Fitting a small helical binder to an McjB-like domain

The target is the Microcin J25-processing protein McjB C-terminal domain-containing protein from Microbacteriaceae, possibly one domain of a longer protein. Its name comes from McjB, an enzyme that helps mature the antibiotic peptide microcin J25.

Target sequence: MNFDDVRATVDDVIEAMFKTHPYEHLFVRDGWPAASCESVAVAVAAVLEDRDLGQWTMVTAGRPGEANGHAWLELRDDDGTVLFSIDYTLYQFPELSSGPFVGEGCTPAVYEFTDVRSEGSVWEWDWLGDETQPSRRLIRAVRAQLAEAEDEN

The binder is a 65-residue helical minibinder. Every structure and every binding outcome described here was computed by a prediction model; nothing was measured at the bench.

Starting binder sequence: DELTLEETIDWLKYLYKKFEFGFITVKQIKSVIKTYFPDVDFSEVAPYLSEEEAEFFKKLFEEVR

Computed backbone of the complex, before any changes:
Amino acid sequence: MNFDDVRATVDDVIEAMFKTHPYEHLFVRDGWPAASCESVAVAVAAVLEDRDLGQWTMVTAGRPGEANGHAWLELRDDDGTVLFSIDYTLYQFPELSSGPFVGEGCTPAVYEFTDVRSEGSVWEWDWLGDETQPSRRLIRAVRAQLAEAEDEN
Amino acid sequence: DELTLEETIDWLKYLYKKFEFGFITVKQIKSVIKTYFPDVDFSEVAPYLSEEEAEFFKKLFEEVR
């Protein structure tokens, strides 16, 4: 696996999200990166698959006894070992990080968000919903932005 | 550049799910309402929401006004 292509894809998706109309992702312009963890994970996972850069596990988890949670992506090997993580919005928690985590191994979030609520493909996530849902519209908007940029070059 | 009624309903349902999964706080939802739904008449939206959703947002729309 070429992780430079993964890093480049993450950067492309984030840039595309910032170029979408505000009503496709309400938090890109206001309050970023807060409230964006699952939107980033879904959009990034979809485009990584579009580029044949693996099937990524979306993890959602919380701190024990708290309602608030966090979501990120992991690339795992056949034994379940985490090879690479994408936790772009980790720095919404300034006590955990000053910036995104996009790198080999686990995100620092695993040591705080120990109450795993779900893990699996983004396409099997219960609330992703049908084609009218905002998460699905975001994926389409990001794909359109990326396709338009490629055609113009 | 206003959301349609249908788009507003879809976004409120999505914000409720974000809240249920813990990805957004009540304070952040109020900020979204104030920024993106300032002129929404909640009485027009409420019939298209579940009872849980409508109860949740009724209070928040009143508090933001």

The site on the target is mixed. One part is greasy, with L26, F27, W127 and P134. Charged residues sit among these, notably the acidic E38 and the basic R137, and a strand edge around G69 and H70 offers exposed backbone. In the starting model, most of the binder's contacts came from its first helix and the loop after it. There, D10 formed a salt bridge with the target's R137, W11 covered L26 and P134, K18 paired with E38, and F23 reached in among C37, T60, H70 and W127. From the second helix, V32 and Y36 added contacts with F27, Y23 and L26. Each variant below is compared with the reference, meaning the best design so far.

The first variant was D10->N, on helix 1. Computed against the starting design, it was positive for binding. D10 had paired with the target's R137. N10 instead used its side chain to hydrogen-bond to the backbone of T132, while the binder's E7 took over the salt bridge with R137. A likely reason is that a neutral amide could serve T132 while the charge pairing survived next door. N10 was carried forward.

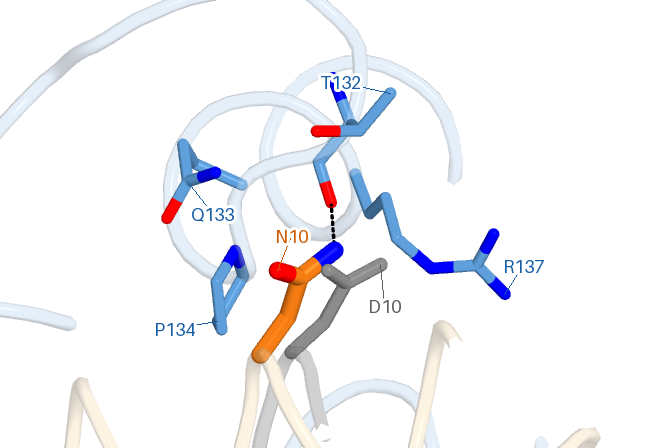
D10->N on the binder, with the target's T132, Q133, P134 and R137; the old side chain is gray, the new one orange and the target blue. Only one of the repeated predictions is pictured each time, with dashes for its possible hydrogen bonds; the text goes by what most predictions agree on, which may be fewer bonds.

Next came F23->L + V32->I, one in the loop after helix 1 and one on helix 2. Relative to the reference, the pair seemed to leave predicted complex formation unaffected. L23 kept its packing on the target's E38, H70 and W127 but lost C37, T60, G69 and A71. I32 held on to F27 and added L26. Perhaps the extra greasy contact offset the smaller side chain at 23. The reference stayed as it was.

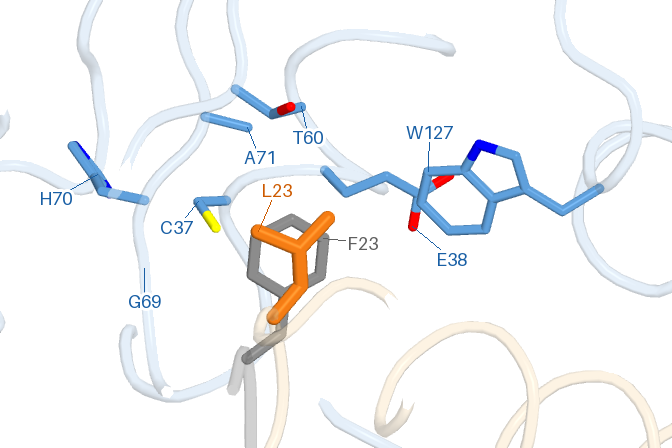
F23->L beside the target's C37, E38, T60, G69, H70, A71 and W127.

The loop position was tried again in K17->F + F23->W. Predicted binding to the target after this change was unchanged, tentatively. F17 packed on the target's W125 as well as W127, which K17 had already covered. W23 kept C37, E38, T60 and G69 and picked up W125, but gave up H70, A71 and W127. One aromatic had replaced another at 23, so a similar result is plausible. Neither substitution was kept.

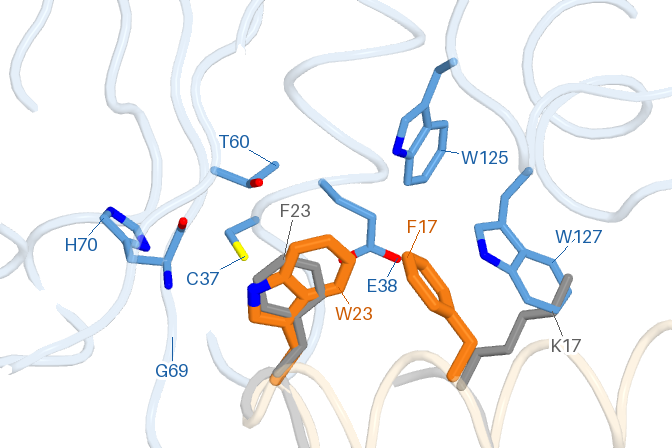
K17->F and F23->W around the target's C37, E38, T60, G69, H70, W125 and W127.

Then W11->F, on helix 1. With F11 swapped in, the binder ended up a stronger binder by prediction. W11 had packed on L26 and P134 and hydrogen-bonded through its side chain to the backbone of Y23. F11 kept only L26, and three neighbors lost their packing on F27. In return, Y14 reached L26, and the backbone of Y36 hydrogen-bonded to Y23. The smaller ring may have let those neighbors settle better, though the contact list alone does not settle it. F11 joined the reference.

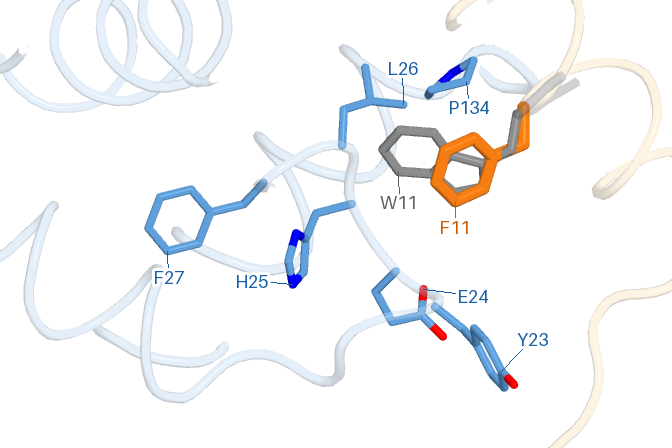
W11->F near the target's Y23, E24, H25, L26, F27 and P134.

K17->V + E20->I changed the end of helix 1. As a result, predicted affinity toward the target was neither gained nor lost. V17 still packed on the target's W127, as K17 had. E20 had only grazed A67, and I20 had no steady contact. Y14 traded W127 for W125, and the backbone bond between F21 and G69 disappeared. With W127 still covered by a nonpolar side chain, a flat result is reasonable. The reference did not change.

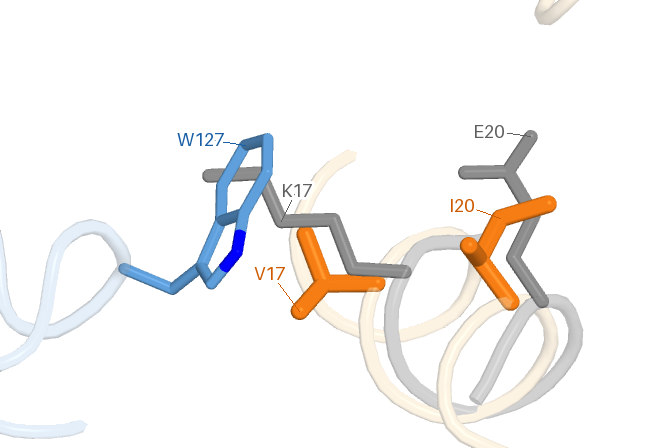
K17->V and E20->I, with the target's W127.

D1->S altered the first residue, in the loop leading into helix 1. Computed against the reference, it was strongly negative for binding. D1 had merely brushed the target's H21 and Y23, and S1 had no steady contact. N10 also lost its hydrogen bond to the backbone of T132. Those small losses do not really account for so large a drop. D1 stayed.

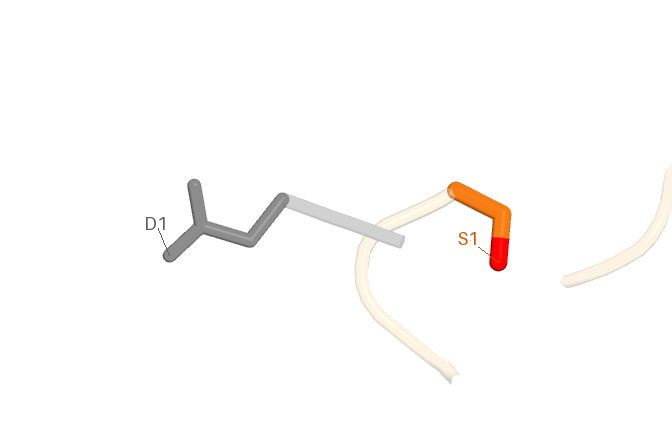
D1->S, with the old binder laid onto the new pose; no target residue is close enough to be drawn.

F37->M sat in the loop after helix 2. Relative to the reference, it seemed to disfavor predicted complex formation by a wide margin. Neither F37 nor M37 touched the target steadily, so any effect was indirect. Elsewhere, E7 lost its salt bridge with R137, N10 its bond to T132, and Y14 its hydrogen bond to S135. Losing those polar contacts on helix 1 fits the result, but why a change at 37 would cause it is unclear. F37 was retained.

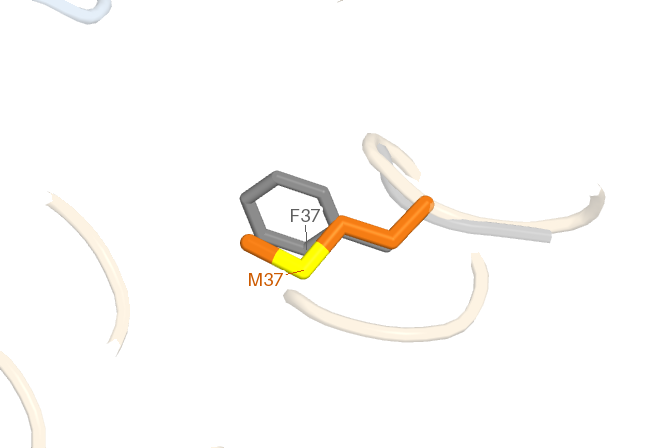
F37->M, with the old binder laid onto the new pose; no target residue is close enough to be drawn.

L3->R + Y14->W combined a change in the first loop with one on helix 1. Predicted binding to the target was much reduced, tentatively. R3 still packed on the target's Y23. W14 still packed on L26, W127 and P134, but the hydrogen bonds Y14 had made to E38 and S135 were gone. Tryptophan lacks tyrosine's hydroxyl, which may be part of the cost, though the two substitutions were not separated. Neither was adopted.

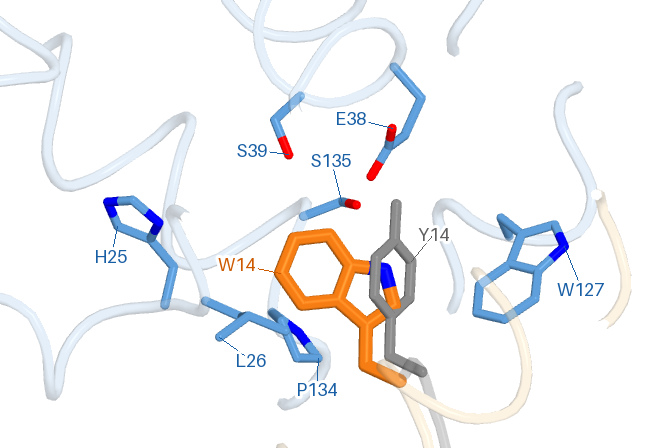
Y14->W among the target's H25, L26, E38, S39, W127, P134 and S135.

D1->S returned, this time with L15->F on helix 1. Swap in both and the binder ended up a stronger binder, according to the model. S1 grazed H21 and Y23 much as D1 had. L15 had lacked a steady contact, while F15 packed on the target's L26 and V28, and F11 gained H25. A larger aromatic side chain suits that greasy patch. Since D1->S alone had fared badly against this same reference, it cannot explain the gain by itself, but L15->F was not tested alone. Both were carried forward.

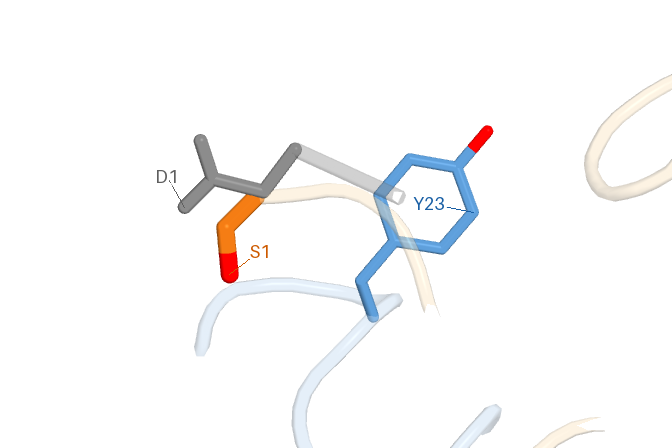
D1->S near the target's Y23.

N10->D + F11->W put two original residues back on helix 1. As a result, predicted affinity toward the target was lost, and heavily. D10 only grazed T132 and P134 where N10 had hydrogen-bonded. W11 kept H25, L26 and P134 and gained E24, but no longer packed on R137. The salt bridge between E7 and R137 and the backbone bond from Y36 to Y23 also went. Loss of these polar links probably contributed, and the result agrees with the earlier gains from N10 and F11. The reference stood.

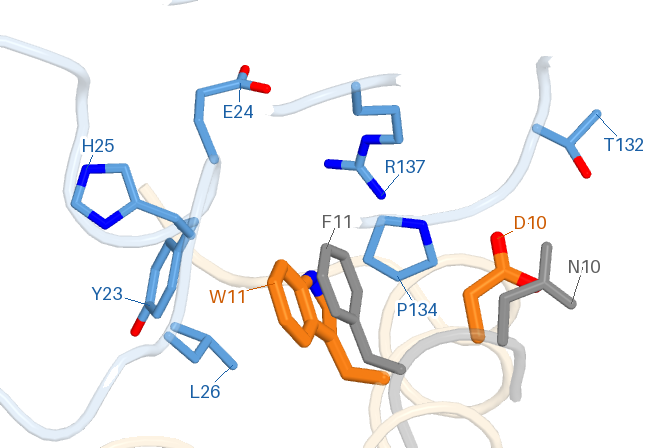
N10->D and F11->W near the target's Y23, E24, H25, L26, T132, P134 and R137.

V32->I was next, now alone. Computed against the reference, it was flat for binding. V32 had packed on the target's V28, while I32 only skimmed L26. The two side chains are both greasy and close in size, which probably explains the small effect. V32 remained.

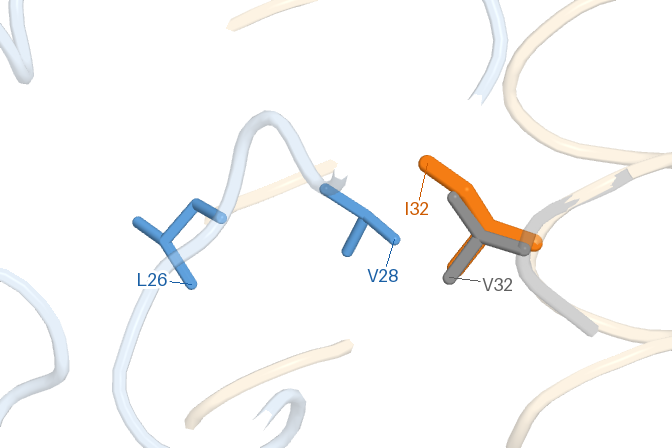
V32->I beside the target's L26 and V28.

F56->I lay on helix 4, away from the interface. Relative to the reference, it seemed to leave predicted complex formation unaffected. Neither side chain had a steady contact with the target, which fits. F56 was kept.

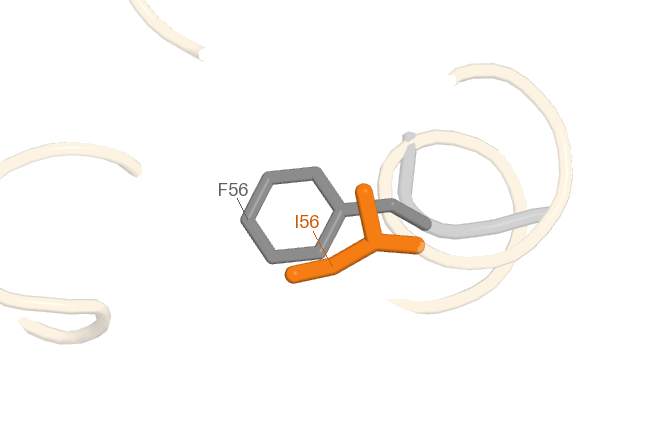
F56->I on the binder; no target residue is close enough to be drawn.

F37->M came back together with E63->A on helix 4. Predicted binding to the target was improved, tentatively. F37 had packed on the target's L26, and M37 barely reached it. Neither E63 nor A63 made contact. The one new link was a hydrogen bond from the binder's S31 to D30, which may have helped but hardly explains the gain. F37->M had failed alone on an earlier reference, so the credit cannot be divided. Both substitutions were carried forward.

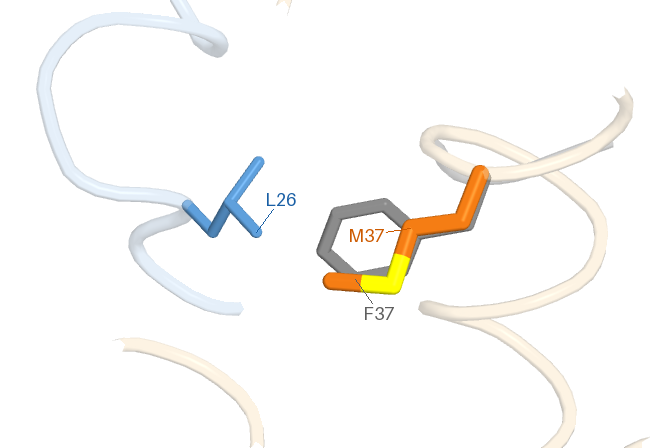
F37->M near the target's L26.

K18->N, on helix 1, followed. With N18 swapped in, the binder ended up a far weaker binder by prediction. K18 had formed a salt bridge with the target's E38, packed on it, and hydrogen-bonded to the backbone of A35. N18 kept only the packing on W127. Asparagine is shorter and uncharged, so it could not replace the pairing with E38. K18 stayed.

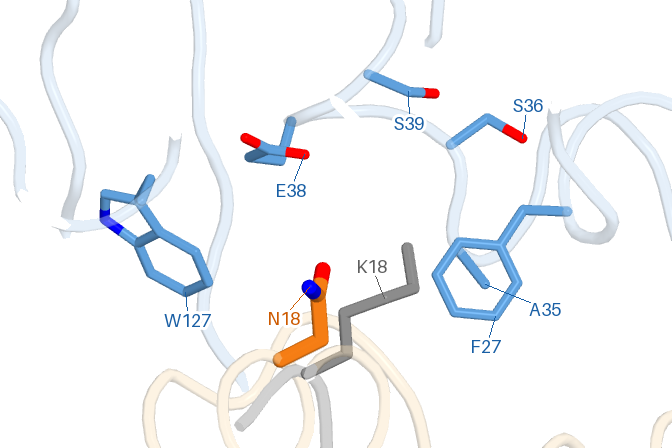
K18->N with the target's F27, A35, S36, E38, S39 and W127.

E2->S + K17->E changed the first loop and helix 1. As a result, predicted affinity toward the target was lost by a large margin. S2 grazed Y23 just as E2 had. E17 still packed on W127 and even hydrogen-bonded to it, but Y14 lost its packing on E38 and W127, and S31 lost its bond to D30. New negative charge close to the acidic E38 may be the problem, since uncharged side chains at 17 had been tolerated. The reference was unchanged.

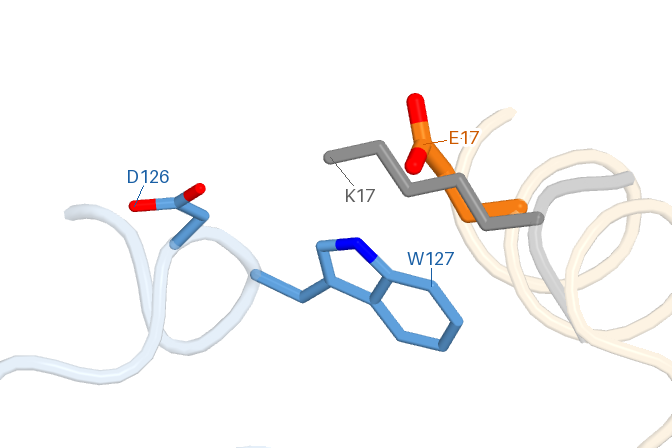
K17->E beside the target's D126 and W127.

The last variant was F15->L + F21->Y, both on helix 1. Computed against the reference, it was strongly negative for binding. L15 lost the contact F15 had made with L26. Y21 kept W127 and its backbone bond to R117, but lost its packing on R117 and its backbone bond with G69. N10 also let go of T132. The smaller side chain at 15 probably hurt, but the share due to each change is unknown. Neither was kept.

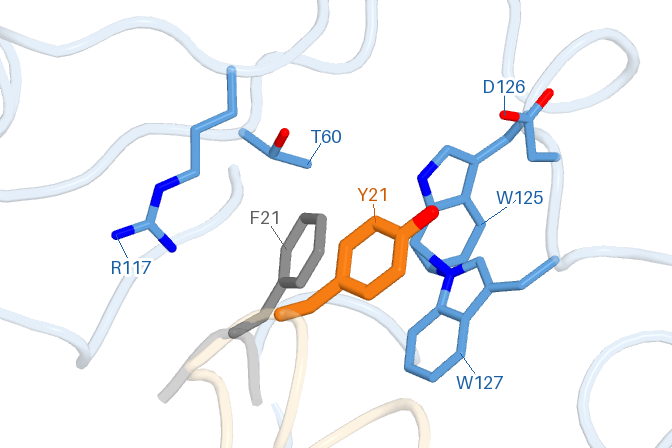
F21->Y with the target's T60, R117, W125, D126 and W127.

The overall best is therefore the design carrying D1->S, D10->N, W11->F, L15->F, F37->M and E63->A. It was predicted to bind far better than the starting design, with a confidently modeled interface.

Final binder sequence: SELTLEETINFLKYFYKKFEFGFITVKQIKSVIKTYMPDVDFSEVAPYLSEEEAEFFKKLFEAVR

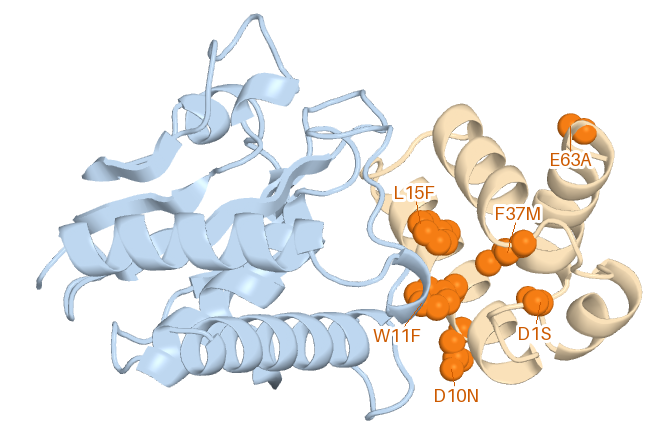
The whole final complex, target pale blue and binder pale orange, with the side chains that differ from the start shown as orange spheres.

What does this target want from a binder? The predictions favor a first helix that combines greasy and polar contacts. Position 18 gives the clearest lesson: it needs a long, positively charged side chain for the target's E38, and lysine fits. Position 10 favors asparagine, which can hydrogen-bond to T132, over aspartate, with E7 nearby to pair with R137. Position 11 favors phenylalanine over tryptophan. Position 15 appears to want a large aromatic against L26, although it was only ever changed alongside another residue.

Other positions leave more room. Position 17 accepted lysine, phenylalanine or valine over W127, but an acidic residue there looks risky. Position 23 accepted phenylalanine, leucine or tryptophan, and position 32 took valine or isoleucine. Tyrosine at 14 and phenylalanine at 21 are the safer choices, though their replacements were tested only in pairs. Positions 1 and 37 call for caution: the same substitution failed alone and later appeared in a better design, so its effect seems to depend on the rest of the binder. Above all, the predictions advise against giving up the charge pairing at E38 or shrinking the greasy cover over L26.